# Recognition of YbeY by a nanobody

The target was the endoribonuclease YbeY from *Nitrosomonas eutropha*. Its site combined a face of β-strands with adjoining helix and loop residues, placing aliphatic and aromatic side chains among charged ones.

Target sequence: MTVQFAADKTNIPGRQLFRKWVGAALNKPAEIVIRIVGMQEGEVLNRKFRGKDSATNVLTFVYSDDVPLLGDIVLCAPVISREAEQQNKDLVAHYAHLIVHGVLHLQGYDHISDEDAVVMESLETKIITRLNYPDPYVIQQ

Starting nanobody, 115 residues: QLQLVESGGGLVQAGGSMRLSCAASRNIDNYVLGWHRQAPGKQRELVAKIGILGPYYADSVKGRFTISRDNTKNTVYLQMNSLKVEDTAVYYCAAFNIRTKEQYWGQGTQVTVSS

Modelled complex:
Amino acid sequence: MTVQFAADKTNIPGRQLFRKWVGAALNKPAEIVIRIVGMQEGEVLNRKFRGKDSATNVLTFVYSDDVPLLGDIVLCAPVISREAEQQNKDLVAHYAHLIVHGVLHLQGYDHISDEDAVVMESLETKIITRLNYPDPYVIQQ
Amino acid sequence: QLQLVESGGGLVQAGGSMRLSCAASRNIDNYVLGWHRQAPGKQRELVAKIGILGPYYADSVKGRFTISRDNTKNTVYLQMNSLKVEDTAVYYCAAFNIRTKEQYWGQGTQVTVSS
């Protein structure tokens, strides 16, 4: 696993936390590159690979079904910080959730159907609470 | 259909260097490219990849191997320095189309490192 910091490191979790979160979510050998980007690079990547005009919080790319699993995760730090503030979430906990979410996507989980979403969200909640973070799916008023 | 053809393999002494090339039959701009290897009796393992996030190296080759690509020649390279007997394997070029999710493999080239 490799982490690339391509944004201001202020308030970005360290490599050891990313390693811990990835390890907690993996169930098979994998080689993953995580890149933390700013708004401009996030917008370019989301437009190029998803056809969207704005940056998104997390992008995942799966490259191979072979062992090891090959994939990349892109995190847009400004978007993640804004989301954590808007949702009244601890920033580190929000990063943890997005990494666990991304790693599950790399392993073939999705949330397209209601049934698939229940399975994926239940697994996310198990992993996140085992890491001593709050349940990410508890609705706040 | 994308075709991949490896070249540059062969016999080399330990401590030596070797450069592998992989020529693609069409444009590779939208592909994640990599090198894998399989030693006798072992599972295929990733050696290096280069894609939208730049290069990644397996720990066993980091600092010794360098992956690069030349999109104008539709070619990916693996420069292997400070070769060890443990690097002996069949080396496969791989390409993954980011848009279509299709995976392509070359036929492989033998690299043998003698002590």
């Amino acid at each position: 696993m490799t982490v690339q910091f391509a944004a201001d490191k202020t308030n970005i979790p360290g490599r050891q936390l990313f390693r811990k979160w990835v390890g907690a979510a993996l169930n098979k050998p994998a080689e993953i590159v995580i890149r933390i980007v700013g708004m401009q690079e996030g917008e370019v990547l989301n437009r190029k690979f998803r056809g969207k005009d704005s940056a998104t919080n997390v992008l995942t790319f799966v490259y191979s079904d072979d062992v090891p699993l090959l994939g990349d995760i892109v995190l847009c730090a400004p978007v993640i910080s804004r989301e954590a503030e808007q949702q009244n979430k601890d920033l580190v906990a929000h990063y943890a959730h997005l990494i666990v979410h991304g790693v599950l996507h790399l392993q073939g989980y999705d949330h397209i159907s209601d049934e698939d979403a229940v399975v994926m969200e239940s697994l996310e909640t198990k992993i996140i609470t085992r890491l001593n973070y709050p349940d990410p799916y508890v609705i706040q008023q | 259909q994308l075709q991949l053809v490896e070249s540059g393999g062969g016999l080399v002494q330990a401590g030596g260097s070797m450069r592998l090339s992989c020529a693609a039959s069409r444009n590779i701009d939208n592909y994640v490219l990599g090198w894998h290897r399989q030693a006798p009796g072992k599972q295929r393992e990733l050696v290096a990849k280069i894609g939208i996030l730049g290069p990644y190296y397996a720990d066993s080759v980091k600092g010794r191997f360098t992956i690069s690509r030349d999109n104008t020649k539709n070619t990916v390279y693996l420069q292997m320095n400070s070769l060890k007997v443990e690097d002996t394997a069949v080396y496969y070029c791989a390409a993954f189309n980011i848009r279509t999710k299709e995976q392509y493999w070359g036929q492989g080239t033998q690299v043998t490192v003698s002590s």

At the outset, the binder's I52 (CDR2) and I98 (CDR3) lay against target F49 and F61. Binder L53 and Y56, both in CDR2, covered the strands around target V33, and binder K49 formed a salt bridge with target D72.

All mutations were in the binder, and each mutant was made from and compared with the running best. The structures and the changes in binding were all computed, not measured.

## 1. I52M and Y56N

Together, I52M and Y56N were predicted to leave the binder holding the target less tightly. One put a flexible chain in place of the branched isoleucine beside target F49 and F61; the other removed the ring lying on target E31 and V33. The mutant could not be placed reliably, and the two effects could not be separated. Neither mutation was kept.

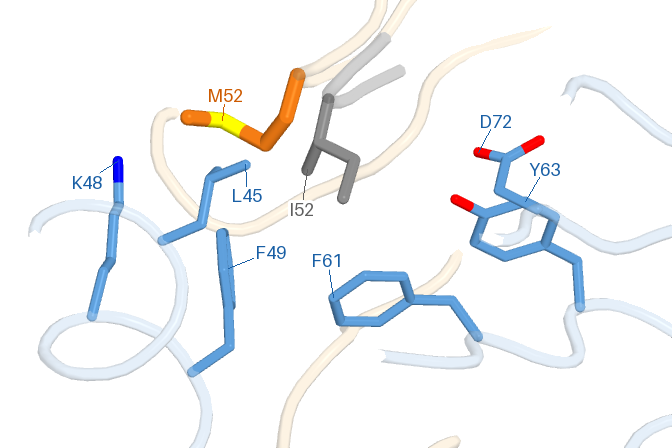
I52M near target F49 and F61, with the old side chain gray, the new one orange and target residues blue. These views use one predicted model apiece and draw its polar contacts as dashes; the text goes by what most predictions agree on, which may be fewer bonds.

## 2. L53A

For L53A, the prediction was that binding held. Leucine had touched target V33, R35, D72 and V74, and alanine retained all but V74. The backbone hydrogen bond to target Q4 passed to binder G54, while A53 made its own to target D72. These adjustments may have offset the smaller side chain. The running best was unchanged.

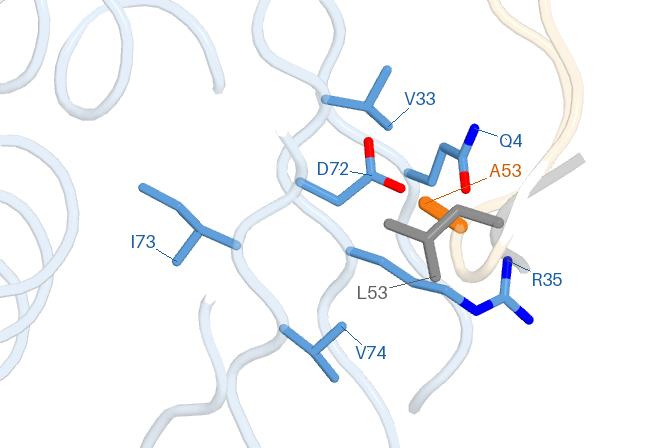
L53A among target Q4, V33, R35, D72 and V74.

## 3. L53I

L53I had no appreciable effect on predicted binding. Isoleucine met the same four target residues as leucine, though without the backbone hydrogen bond to target Q4. The position seemed indifferent to where the aliphatic chain branched, and leucine stayed.

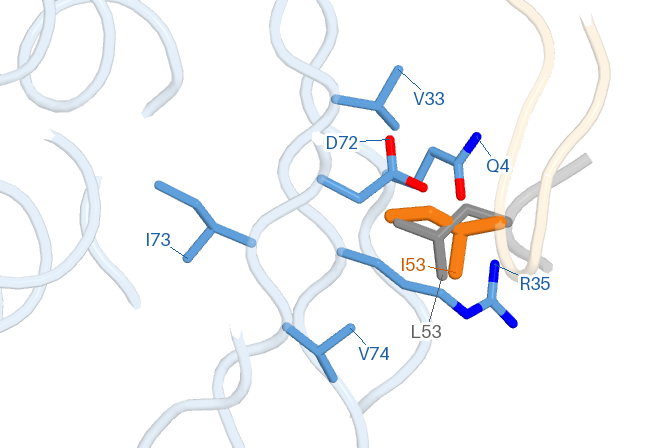
L53I beside target V33, R35, D72 and V74.

## 4. V32F

As a result of V32F, computed affinity was neither gained nor lost. This CDR1 valine had rested on target Y63, and phenylalanine reached target F61 as well. The contacts did not explain why the added aromatic surface brought no benefit. The mutation was set aside.

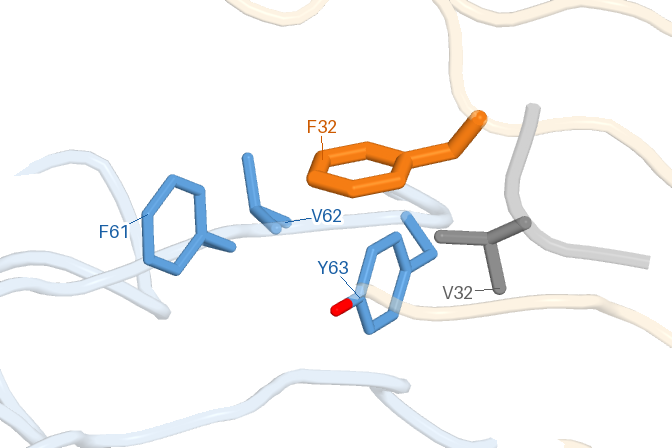
V32F next to target F61, V62 and Y63.

## 5. Y56H

With Y56H, the modelled affinity stayed about where it was. Like tyrosine, histidine lay against target E31 and V33 and hydrogen-bonded to E31. A smaller polar ring apparently sufficed in this pose, but it offered no advantage and was not adopted.

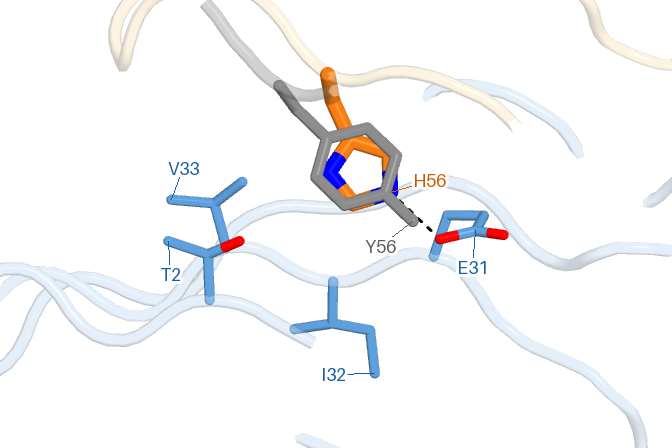
Y56H alongside target E31 and V33.

## 6. L53G and I98T

L53G and I98T were expected to leave the binder less tightly bound. Glycine removed the side chain that had covered target V33 and V74, while threonine introduced a hydroxyl where isoleucine had met target F49 and F61. Lost hydrophobic contact was a plausible cause, but no dependable model of the complex emerged and neither mutation was tested alone. Both were dropped.

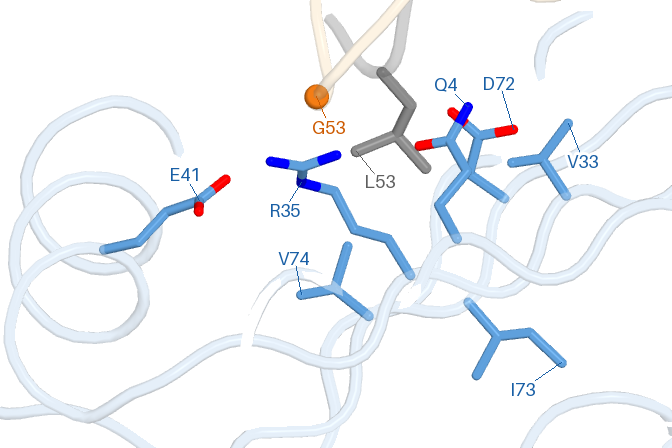
L53G with target V33, R35, D72 and V74.

## 7. I52A

The predicted consequence of I52A was poorer binding. With no trustworthy pose, alanine's contacts were unknown, but a methyl group presumably could not cover target F49 and F61 as isoleucine had. Truncation to alanine thus mattered more here than at neighbouring binder position 53. Isoleucine was retained.

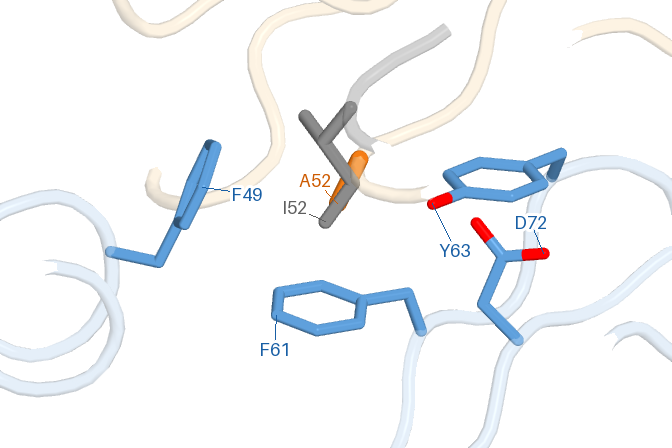
I52A near target F49, F61, Y63 and D72.

## 8. Q103A

Q103A made no real difference to computed binding. This CDR3 glutamine had only grazed target Y63, and alanine made no lasting contact. A side chain at the rim probably had little to lose, and the running best stood.

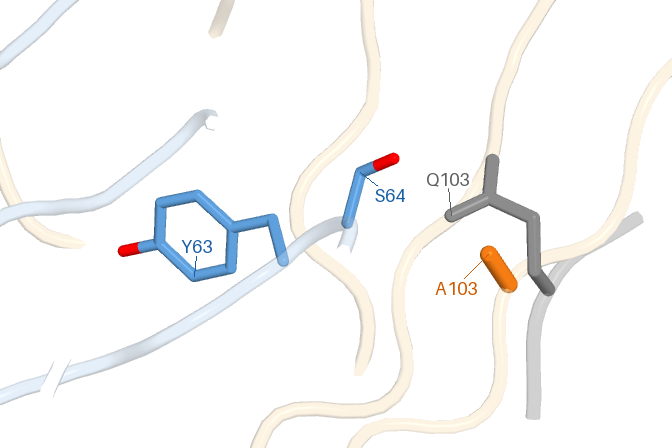
Q103A beside target Y63 and S64.

## 9. Y56N

As a result of Y56N, predicted affinity was essentially unchanged. Asparagine still touched target V33 but gave up the packing and hydrogen bond with target E31, which therefore appeared dispensable in this pose. The result pointed to I52M as the liability in mutant 1, although a joint effect remained possible. Tyrosine stayed.

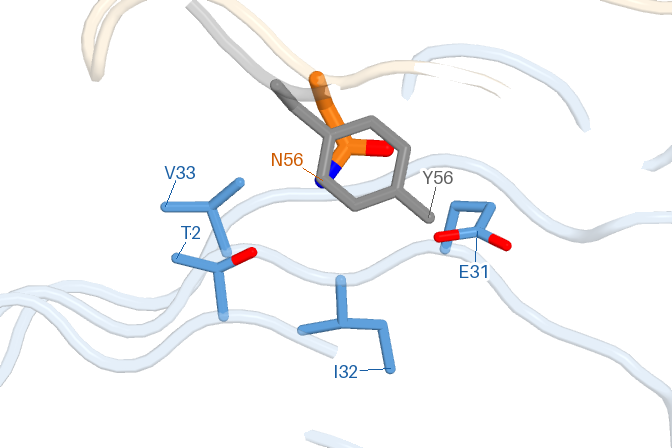
Y56N near target E31, I32 and V33.

## 10. L53F

With L53F, the predicted affinity for the target rose. Phenylalanine preserved the backbone hydrogen bond to target Q4 and the contacts with target R35, D72 and V74, while exchanging target V33 for L45 on the helix. Binder Y56 also gained contact with target L70. The longer, flat side chain may have bridged strands and helix in a way that alanine, leucine and isoleucine could not. This mutant became the running best.

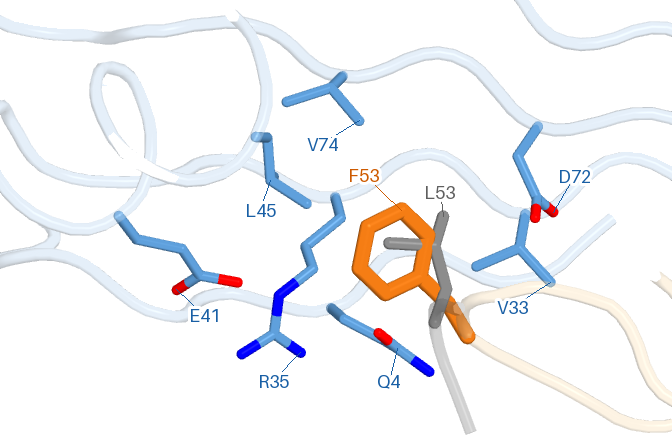
L53F among target V33, R35, L45, D72 and V74.

## 11. N30G and Y56H

N30G and Y56H were predicted to loosen the binder's hold. N30, in CDR1, had merely brushed target K48 and F49, and glycine made no persistent contact. Binder Y56, however, was now extensively engaged: it lay against target E31, V33, Y63 and L70 and hydrogen-bonded to target D72 and the G71 backbone.

Histidine instead touched target M1, E31 and V33 and bonded to T2 and E31. The pose shifted, and binder K49 and I52 lost their hydrogen bonds to target Y63. The pair was discarded.

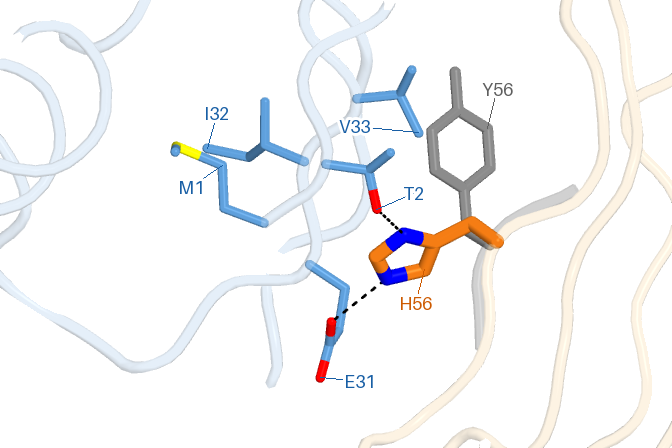
Y56H near target M1, T2, E31 and V33, with the old binder laid onto the new pose.

## 12. I52Y and F96V

For I52Y with F96V, computed binding worsened greatly. Isoleucine had contacted target F49 and F61, with backbone hydrogen bonds to target Y63 and D72. Tyrosine kept only F49 of these, lying along the target helix at L45 and K48 and bonding to K48. In CDR3, valine lost phenylalanine's marginal contact with target V62. The larger rearrangement suggested I52Y as the main cause, though it was not isolated. Neither mutation was kept.

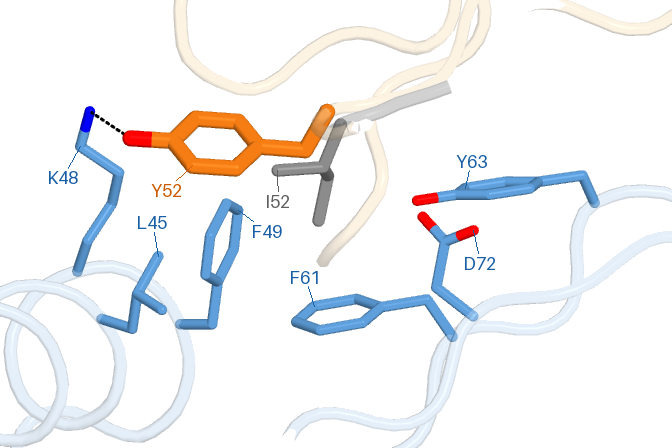
I52Y with target L45, K48, F49 and F61.

## 13. Y56H

Y56H alone weakened predicted binding. Histidine again lay toward target M1, T2 and E31, without tyrosine's bonds to target G71 and D72. The pose shifted, and the binder lost hydrogen bonds to target Y63 and Q4.

N30G was therefore not needed to explain mutant 11. A mutation tolerated in mutant 5 had become costly after L53F, probably because tyrosine had acquired contacts that histidine could not reproduce. Y56 was retained.

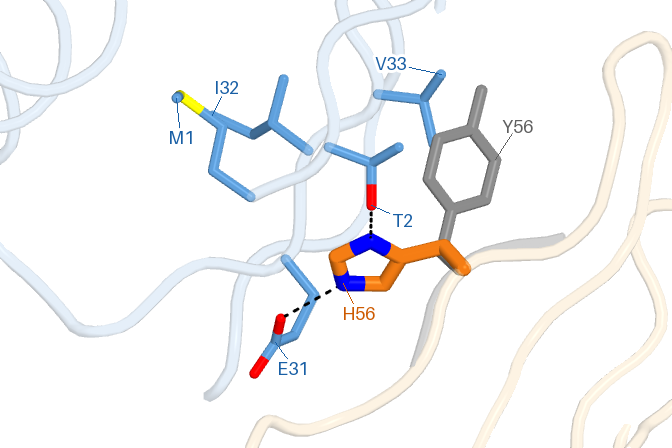
Y56H beside target M1, T2, E31 and V33, with the old binder superposed on the new pose.

## 14. I52H

As a result of I52H, much predicted affinity was lost, and the mutation was rejected. No reliable pose was obtained, but a polar ring was presumably a poor partner for target F49 and F61. Together with the alanine, methionine and tyrosine mutants, this suggested that both the shape and the hydrophobicity of isoleucine mattered.

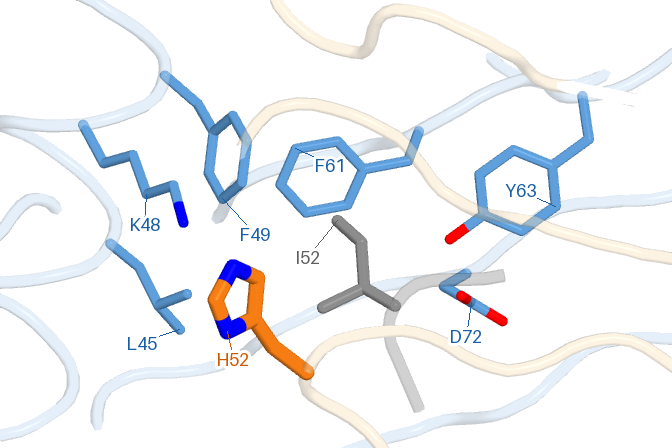
I52H near target F49, F61, Y63 and D72.

## 15. F53Y and F96L

With F53Y and F96L, the modelled affinity rose. Tyrosine kept phenylalanine's contacts and added packing and a hydrogen bond with target E41, whose carboxylate is a natural acceptor for a phenolic hydroxyl. Its backbone also bonded to target D72. Leucine settled against target Y63, whereas binder F96 had only skimmed target V62.

Elsewhere, binder N30 gained packing with target F49, binder K49 reached target L70, and binder K101 bonded to the backbone of target V62. Either mutation or both could have been responsible, and both passed into the running best.

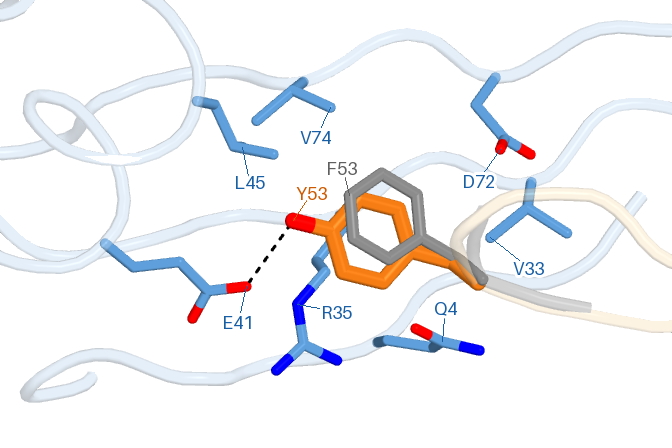
F53Y among target R35, E41, L45, D72 and V74.

## 16. G54S

G54S was predicted to leave the binder far less tightly bound. This CDR2 glycine had made no stable target contact. Serine touched target V33, but binder Y56 lost its own contact there, and binder Y53 lost both target L45 and the backbone bond to target Q4. Glycine probably supplied room, or a backbone conformation, that its neighbours needed. It was retained.

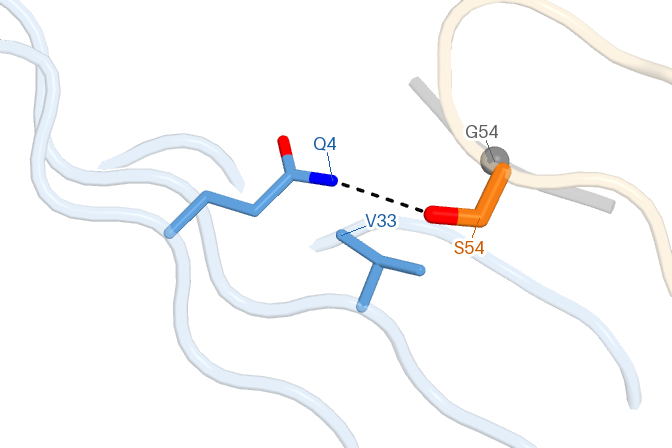
G54S next to target Q4 and V33.

## What the target wanted from a binder

Mutant 15 was the best overall, differing from the start by L53Y and F96L. Its predicted binding was far better than that of the starting design, although confidence in the modelled interface was moderate.

Final sequence: QLQLVESGGGLVQAGGSMRLSCAASRNIDNYVLGWHRQAPGKQRELVAKIGIYGPYYADSVKGRFTISRDNTKNTVYLQMNSLKVEDTAVYYCAALNIRTKEQYWGQGTQVTVSS

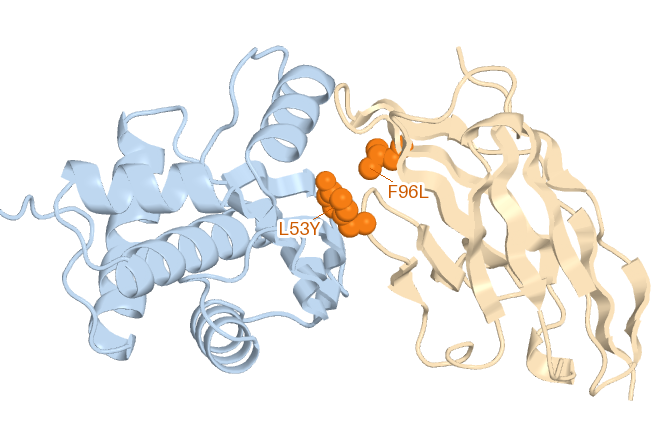
The whole final complex, with the target pale blue, the binder pale orange and the side chains that differ from the start as orange spheres.

The predictions favored an interface carried by CDR2. It had a branched, hydrophobic isoleucine at binder position 52 against target F49 and F61, and an aromatic ring at 53 spanning the target's strands and helix, with tyrosine also bonding to target E41. Once position 53 was aromatic, tyrosine was preferred over histidine at 56, where it reached target G71 and D72. In support, binder I98 shared the target's phenylalanine patch, and binder V32 and L96 met target Y63.

The predictions argued against small, polar or bulky replacements at binder position 52, and against even a small side chain at 54. They also showed that a position tolerant in one design could become sensitive once a neighbour had changed.